The target is ribosome-binding factor A from Desulfurobacteriaceae.

Target sequence: MRERRRERLKSLLIRELSDILRIEIDLPDNAFVTIHDVHLSKDGSKVTVFISALKKEDAIKAVEILNKATGYIHHILGKRLKLKVVPRPEFVISPGDLL

Starting binder sequence: HEEEVRRRKREVREYMRRLRRLRKRAKTEESKAIIDHLLKFLDFLESIANHPEMGEDFLELVEKYGGAFVMALELIEREVEEENQ

Predicted starting complex, target first:
Amino acid sequence: MRERRRERLKSLLIRELSDILRIEIDLPDNAFVTIHDVHLSKDGSKVTVFISALKKEDAIKAVEILNKATGYIHHILGKRLKLKVVPRPEFVISPGDLL
Amino acid sequence: HEEEVRRRKREVREYMRRLRRLRKRAKTEESKAIIDHLLKFLDFLESIANHPEMGEDFLELVEKYGGAFVMALELIEREVEEENQ
Repeated sequence: MRERRRERLKSLLIRELSDILRIEIDLPDNAFVTIHDVHLSKDGSKVTVFISALKKEDAIKAVEILNKATGYIHHILGKRLKLKVVPRPEFVISPGDLL
Repeated sequence: HEEEVRRRKREVREYMRRLRRLRKRAKTEESKAIIDHLLKFLDFLESIANHPEMGEDFLELVEKYGGAFVMALELIEREVEEENQ
């Protein structure tokens, strides 16, 4: 029961964060930055976002930009979602992208 | 289950030490950035492993990402060695 709600929340977060990254953040269009997956903390206060990109260099640049913008992204996410606890994002590169 | 979590936590800490030593030897900003991002991934794994209720989450993440992590580690180790020749 709680797993289904948790999975629905993860799917919602992927969609909303993907839109925020595309629309609100100045990332290179040709980098093809995508969200590979998310991990939501148990209490829902933090979401770790796994970033992929077309090239290793683009994933590195994107994650560095995104981690400097976490406060801004968290603010927009709070406006879009009607959650009692809005998860604060933290961005990491998917390990496969560092090959 | 609890024993496997303990073993994997030791492995994560061993990889963190390996990467920190490697970082000291890295000469390019690209190599330093790759190492820093691998360390950040390990920091995340360790944070999950340190919550007793999240041992299963930790093992799932190790299963999902562990192979790619080890491959990336071995690649950056080779690249840093080449920088130092």

All structures and outcomes here are computed predictions, and none has been tested by experiment.

Q: Ile34, in the binder's second helix, touches the target's Lys56 and Leu98. What does valine in place of Ile34 do?

A: It is predicted to strengthen binding and joins the parent sequence, on which the next round builds. Valine keeps only the Leu98 contact, while the binder's His37 also reaches Leu98, perhaps using the freed room.

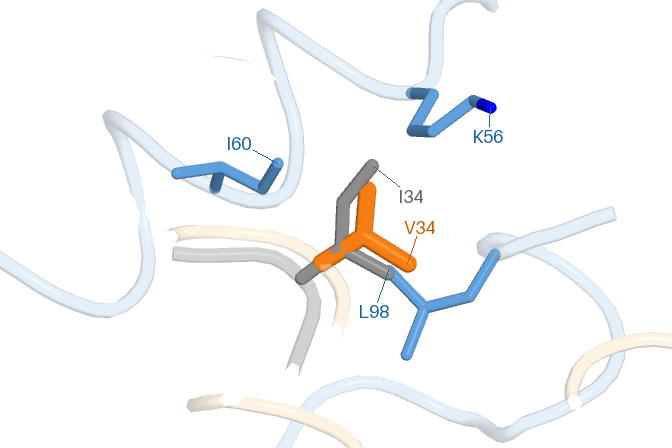
Valine (orange) in place of Ile34 (gray), with the target's Lys56, Ile60 and Leu98 (blue). These views use one predicted model apiece and draw its polar contacts as dashes; a bond that most other predictions lack is treated as absent in the text.

Q: The binder's Phe41, in helix 2, rests against the target's Phe50 and Pro95. How does tryptophan in place of Phe41 fare?

A: Predicted binding is far weaker, so Phe41 stays. No reliable bound arrangement emerges; the larger double ring may not fit this hydrophobic patch.

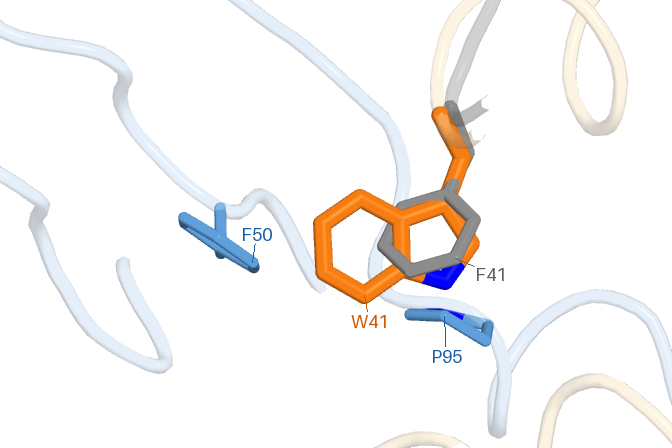
Tryptophan in place of Phe41, with the target's Phe50 and Pro95.

Q: Lys40, in binder helix 2, touches the target's Val92 and forms a salt bridge with its Glu90. What about arginine in place of Lys40?

A: Predicted binding hardly changes, and lysine is kept. Arginine touches Val92 but loses the salt bridge, suggesting that this pairing contributes little.

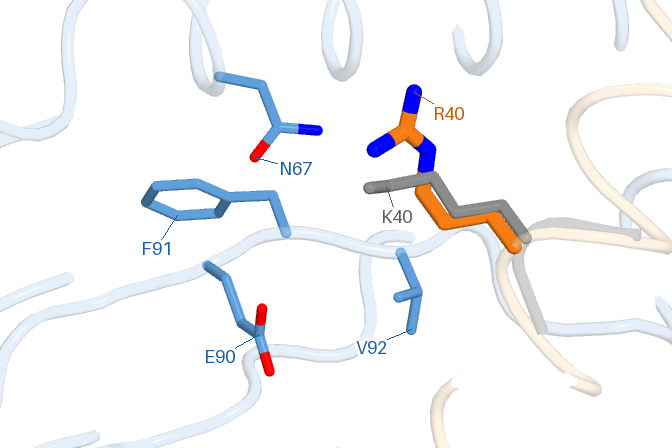
Arginine in place of Lys40, with the target's Glu90 and Val92.

Q: Tyr65, in binder helix 3, contacts the target's His36, Phe50 and Pro95. What follows from methionine in place of Tyr65?

A: The edit is predicted to destabilize the complex and is dropped. Methionine retains Phe50 and Pro95 but misses His36, so a broad aromatic ring probably covers this surface better.

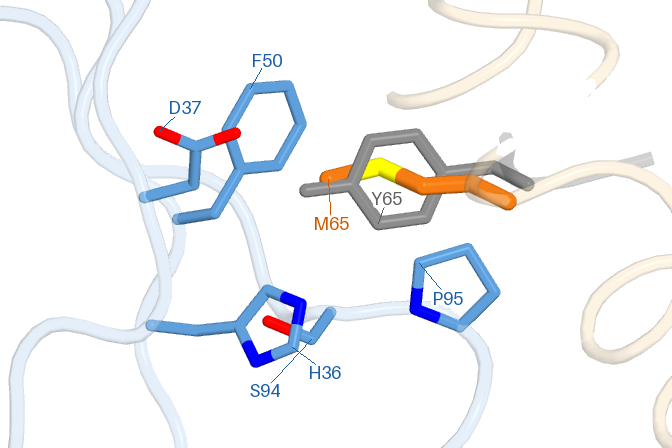
Methionine in place of Tyr65, with the target's His36, Phe50 and Pro95.

Q: The binder's Val34 leans on the target's Leu98. What does leucine in place of Val34 do?

A: It is predicted to diminish binding sharply, and valine stays. The binder can no longer be placed with confidence. Valine and isoleucine both branch next to the backbone, and leucine's more distant branch may fit poorly.

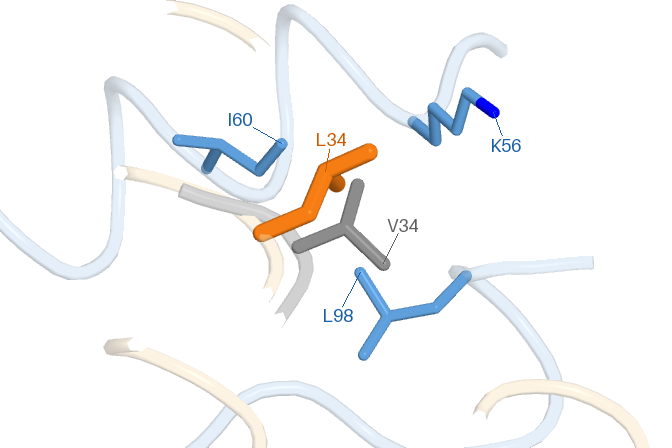
Leucine in place of Val34, with the target's Lys56, Ile60 and Leu98.

Q: Leu75, in binder helix 3, lies against the target's last residue, Leu99. How does serine in place of Leu75 fare?

A: Predicted binding is stronger, and Ser75 enters the parent sequence. Serine only grazes Leu99, so the contacts do not explain the gain.

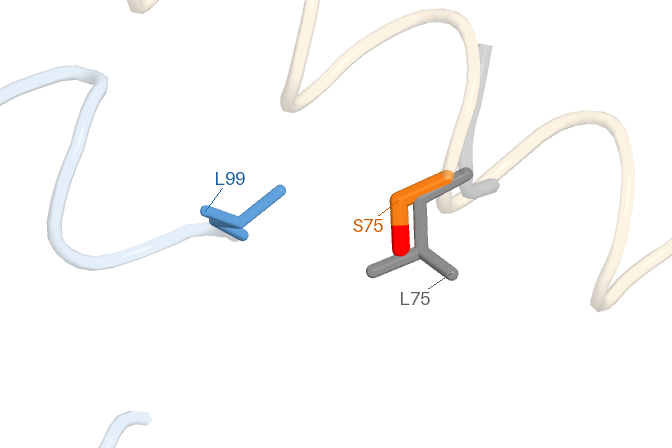
Serine in place of Leu75, with the target's Leu99.

Q: Asp57, in binder helix 3, hydrogen-bonds to the target's His39. What happens with asparagine in place of Asp57?

A: The edit is computed to be highly unfavorable and is discarded. No dependable complex is modelled. Asparagine is similar in size but neutral, which suggests that the negative charge matters.

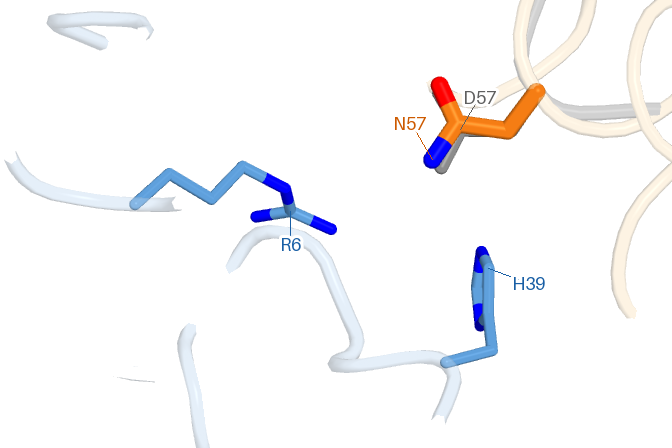
Asparagine in place of Asp57, overlaid on the parent's pose, with the target's Arg6 and His39.

Q: His37, in binder helix 2, touches the target's Ile60, Val63, Ile93 and Leu98 and hydrogen-bonds to its Glu64. What about glutamine in place of His37?

A: The edit is computed to be roughly neutral, and histidine remains. Glutamine keeps only Ile93 and Leu98, so the other contacts appear dispensable.

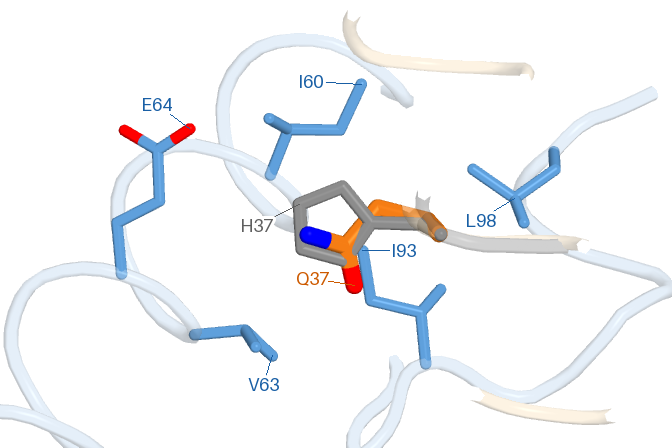
Glutamine in place of His37, with the target's Ile60, Val63, Glu64, Ile93 and Leu98.

Q: Leu61, in binder helix 3, sits against the target's His39. What does serine in place of Leu61 do?

A: It is predicted to weaken binding greatly, so leucine stays. The binder's placement becomes uncertain, possibly because a small polar side chain cannot cover the histidine ring.

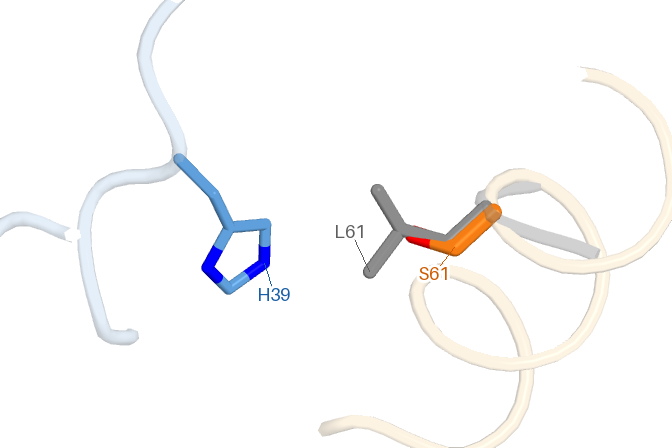
Serine in place of Leu61, overlaid on the parent's pose, with the target's His39.

Q: The binder's His37 lies among the target's Ile60, Val63, Glu64, Ile93 and Leu98. How does tyrosine in place of His37 fare?

A: Predicted binding is much weaker, and the edit is dropped. Tyrosine trades Ile60 and Glu64 for the target's Val92 and a hydrogen bond to the Ile93 backbone. Among other shifts, the binder's Val34, Phe41 and Phe44 lose the target's Leu98, Phe50 and His39, respectively. The larger ring probably pushes the helix out of position.

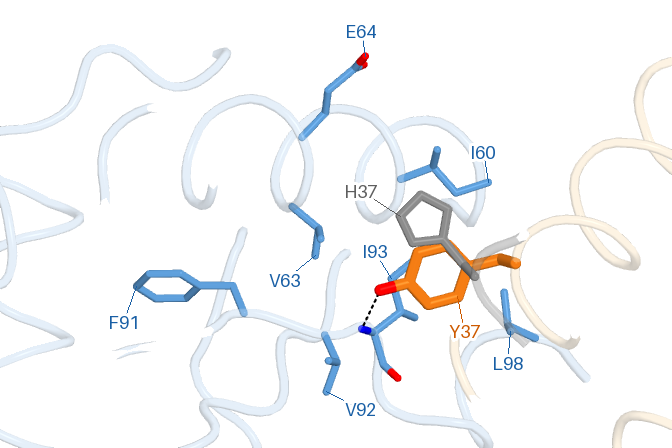
Tyrosine in place of His37, with the target's Ile60, Glu64, Val92 and Ile93.

Q: Phe44, in binder helix 2, contacts His39, Thr48 and Phe50 on the target's strands. What follows from alanine in place of Phe44?

A: It is predicted to boost binding greatly and joins the parent sequence. Alanine merely brushes the target's Thr48 and Val92, but the binder's Met54, Asp57 and Leu61 now settle against the target's Lys42, His39 and Phe50, respectively. The bulky ring may have held the surfaces apart.

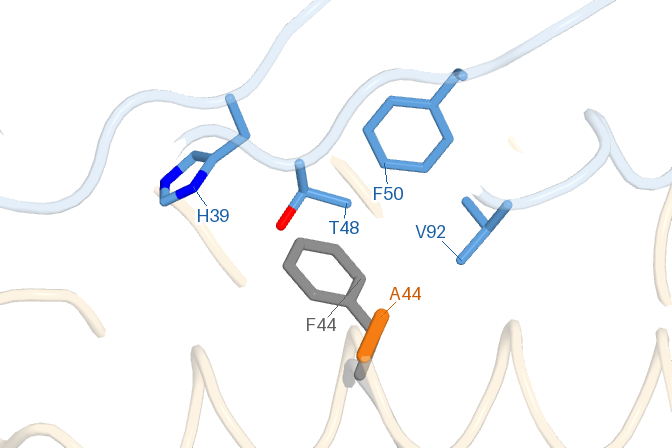
Alanine in place of Phe44, with the target's His39, Thr48, Phe50 and Val92.

Q: Ile48, in binder helix 2, touches the target's His39. What happens with serine in place of Ile48?

A: The edit is computed to be unfavorable, so isoleucine stays. Serine makes no lasting contact, and the binder's Asp57 loses its hydrogen bond to His39. New polar contacts elsewhere apparently cannot replace the hydrophobic support.

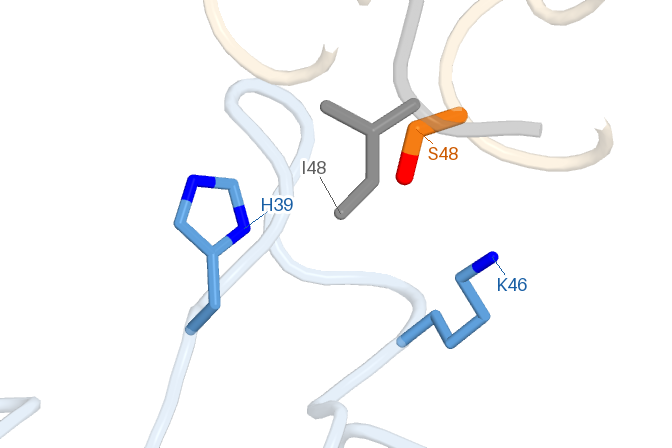
Serine in place of Ile48, with the target's His39 and Lys46.

Q: Met54, in a binder loop, rests on the target's Lys42. What does glutamate in place of Met54 do?

A: It is predicted to stabilize the complex and is carried forward. Glutamate touches the target's Ser41 and Lys42 and hydrogen-bonds to the Lys42 backbone. That bond may anchor the loop, outweighing the salt bridge to Lys42 that the binder's Glu53 loses.

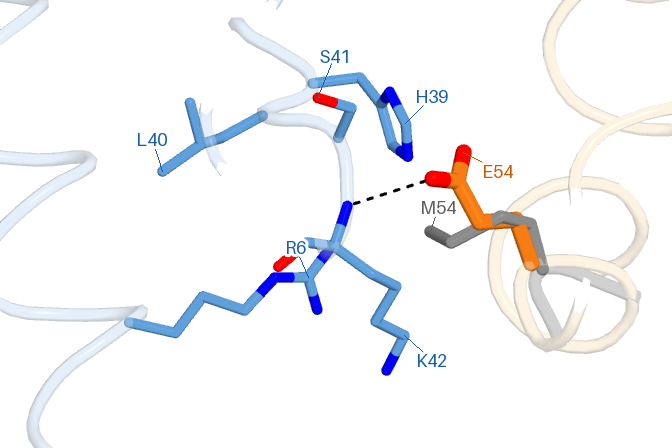
Glutamate in place of Met54, with the target's His39, Ser41 and Lys42.

Q: Glu53, in the same binder loop, now only skims the target's Lys42. What about glycine in place of Glu53?

A: Predicted binding is about the same, and Glu53 is kept. Glycine also makes scant contact, while the binder's Glu54 gains a hydrogen bond to the target's His39. The side chain at 53 seems to matter little.

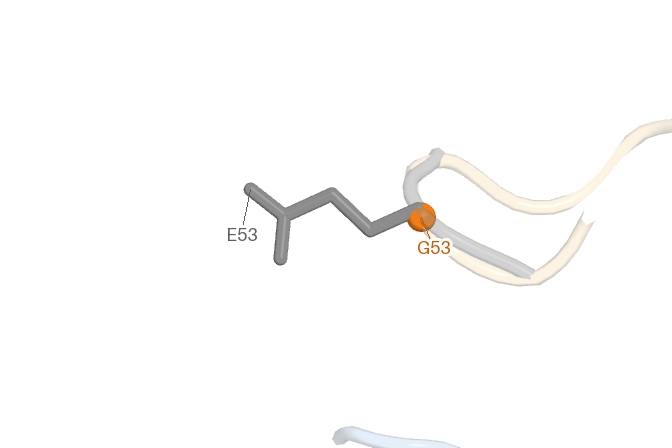
Glycine in place of Glu53, with no target residue near enough to draw.

Q: The binder's Val34 still touches the target's Leu98. How does isoleucine in place of Val34 fare in the current parent sequence?

A: The reversal is computed to be about neutral, so valine stays. Isoleucine keeps Leu98 and regains the target's Lys56. Valine's advantage in the first round may therefore depend on the surrounding sequence.

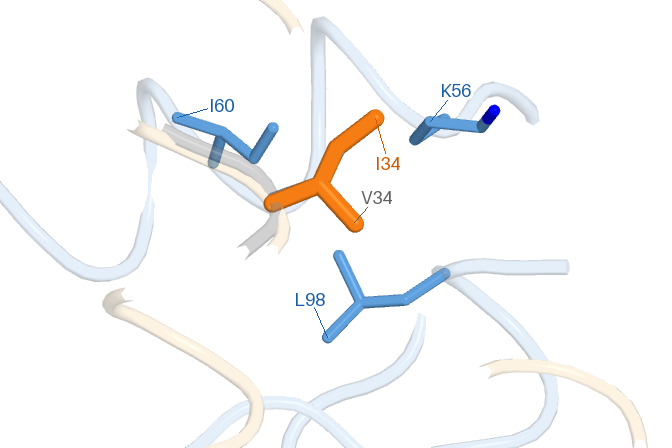
Isoleucine in place of Val34, with the target's Lys56, Ile60 and Leu98.

Q: Ser47, in binder helix 2, hydrogen-bonds to the target's Lys46. What follows from aspartate in place of Ser47?

A: Predicted binding holds steady, and serine remains. Aspartate forms a salt bridge with Lys46 but sits near the target's Glu90, so attraction and repulsion may cancel.

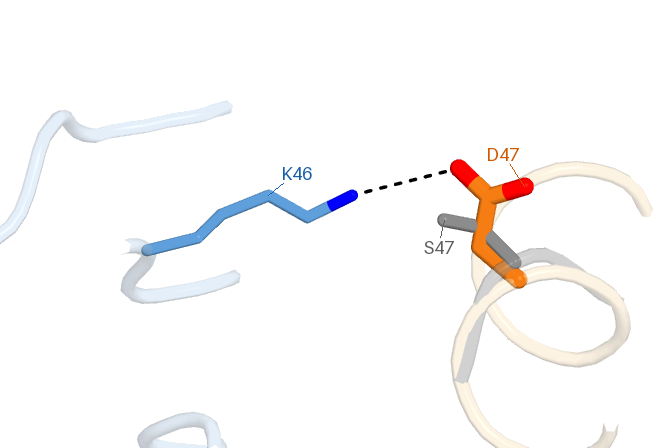
Aspartate in place of Ser47, with the target's Lys46.

Q: The binder's Asp57 now forms a salt bridge with the target's Arg6, besides touching and hydrogen-bonding to its His39. What does leucine in place of Asp57 do?

A: It is predicted to weaken binding and is discarded. Leucine touches His39 but makes neither polar interaction, and the binder's Ile48 loses His39. As with asparagine, the missing charge is the likely cause, though the contacts do not show why leucine costs less.

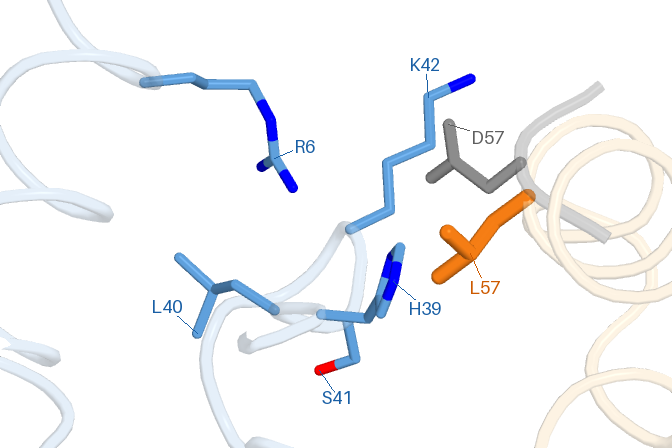
Leucine in place of Asp57, with the target's Arg6 and His39.

Q: The binder's Lys40 now makes only glancing contact with the target's Val92. What happens with phenylalanine in place of Lys40?

A: Predicted binding is essentially unchanged, and lysine stays. The ring scarcely reaches Val92 either, suggesting a peripheral position.

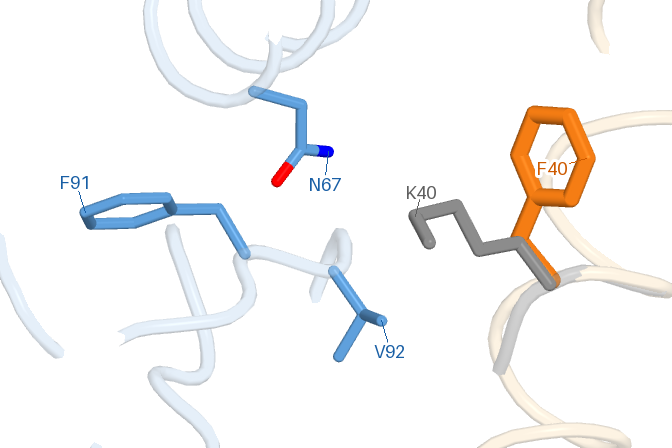
Phenylalanine in place of Lys40, with the target's Asn67, Phe91 and Val92.

The best design of the series carries Val34, Ala44, Glu54 and Ser75. Its interface is modelled with confidence, and its predicted binding is far stronger than the starting binder's.

Final binder sequence: HEEEVRRRKREVREYMRRLRRLRKRAKTEESKAVIDHLLKFLDALESIANHPEEGEDFLELVEKYGGAFVMALESIEREVEEENQ

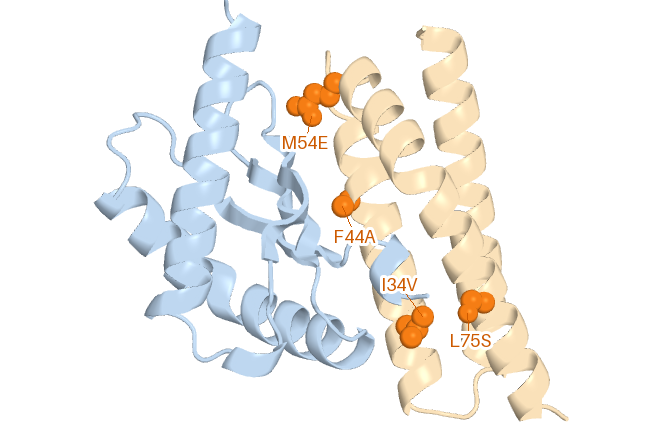
The final complex, with the target pale blue, the binder pale orange and side chains that differ from the start as orange spheres.

For this target, the predictions favor aromatic binder residues, Phe41 and Tyr65, over the target's Phe50 and Pro95. Around the target's His39, they favor the binder's hydrophobic Ile48 and Leu61 and its acidic Asp57, which also pairs with the target's Arg6. Elsewhere on the binder, they prefer a small side chain at 44, glutamate at 54 to reach the target's Lys42 backbone, valine or isoleucine at 34, histidine or glutamine at 37, and serine over leucine at 75. Binder positions 40, 47 and 53 tolerate the edits tried.

The predictions argue against larger rings at binder positions 37 and 41, phenylalanine at 44, leucine at 34, methionine at 65, serine at 48 or 61, and loss of the charge at 57.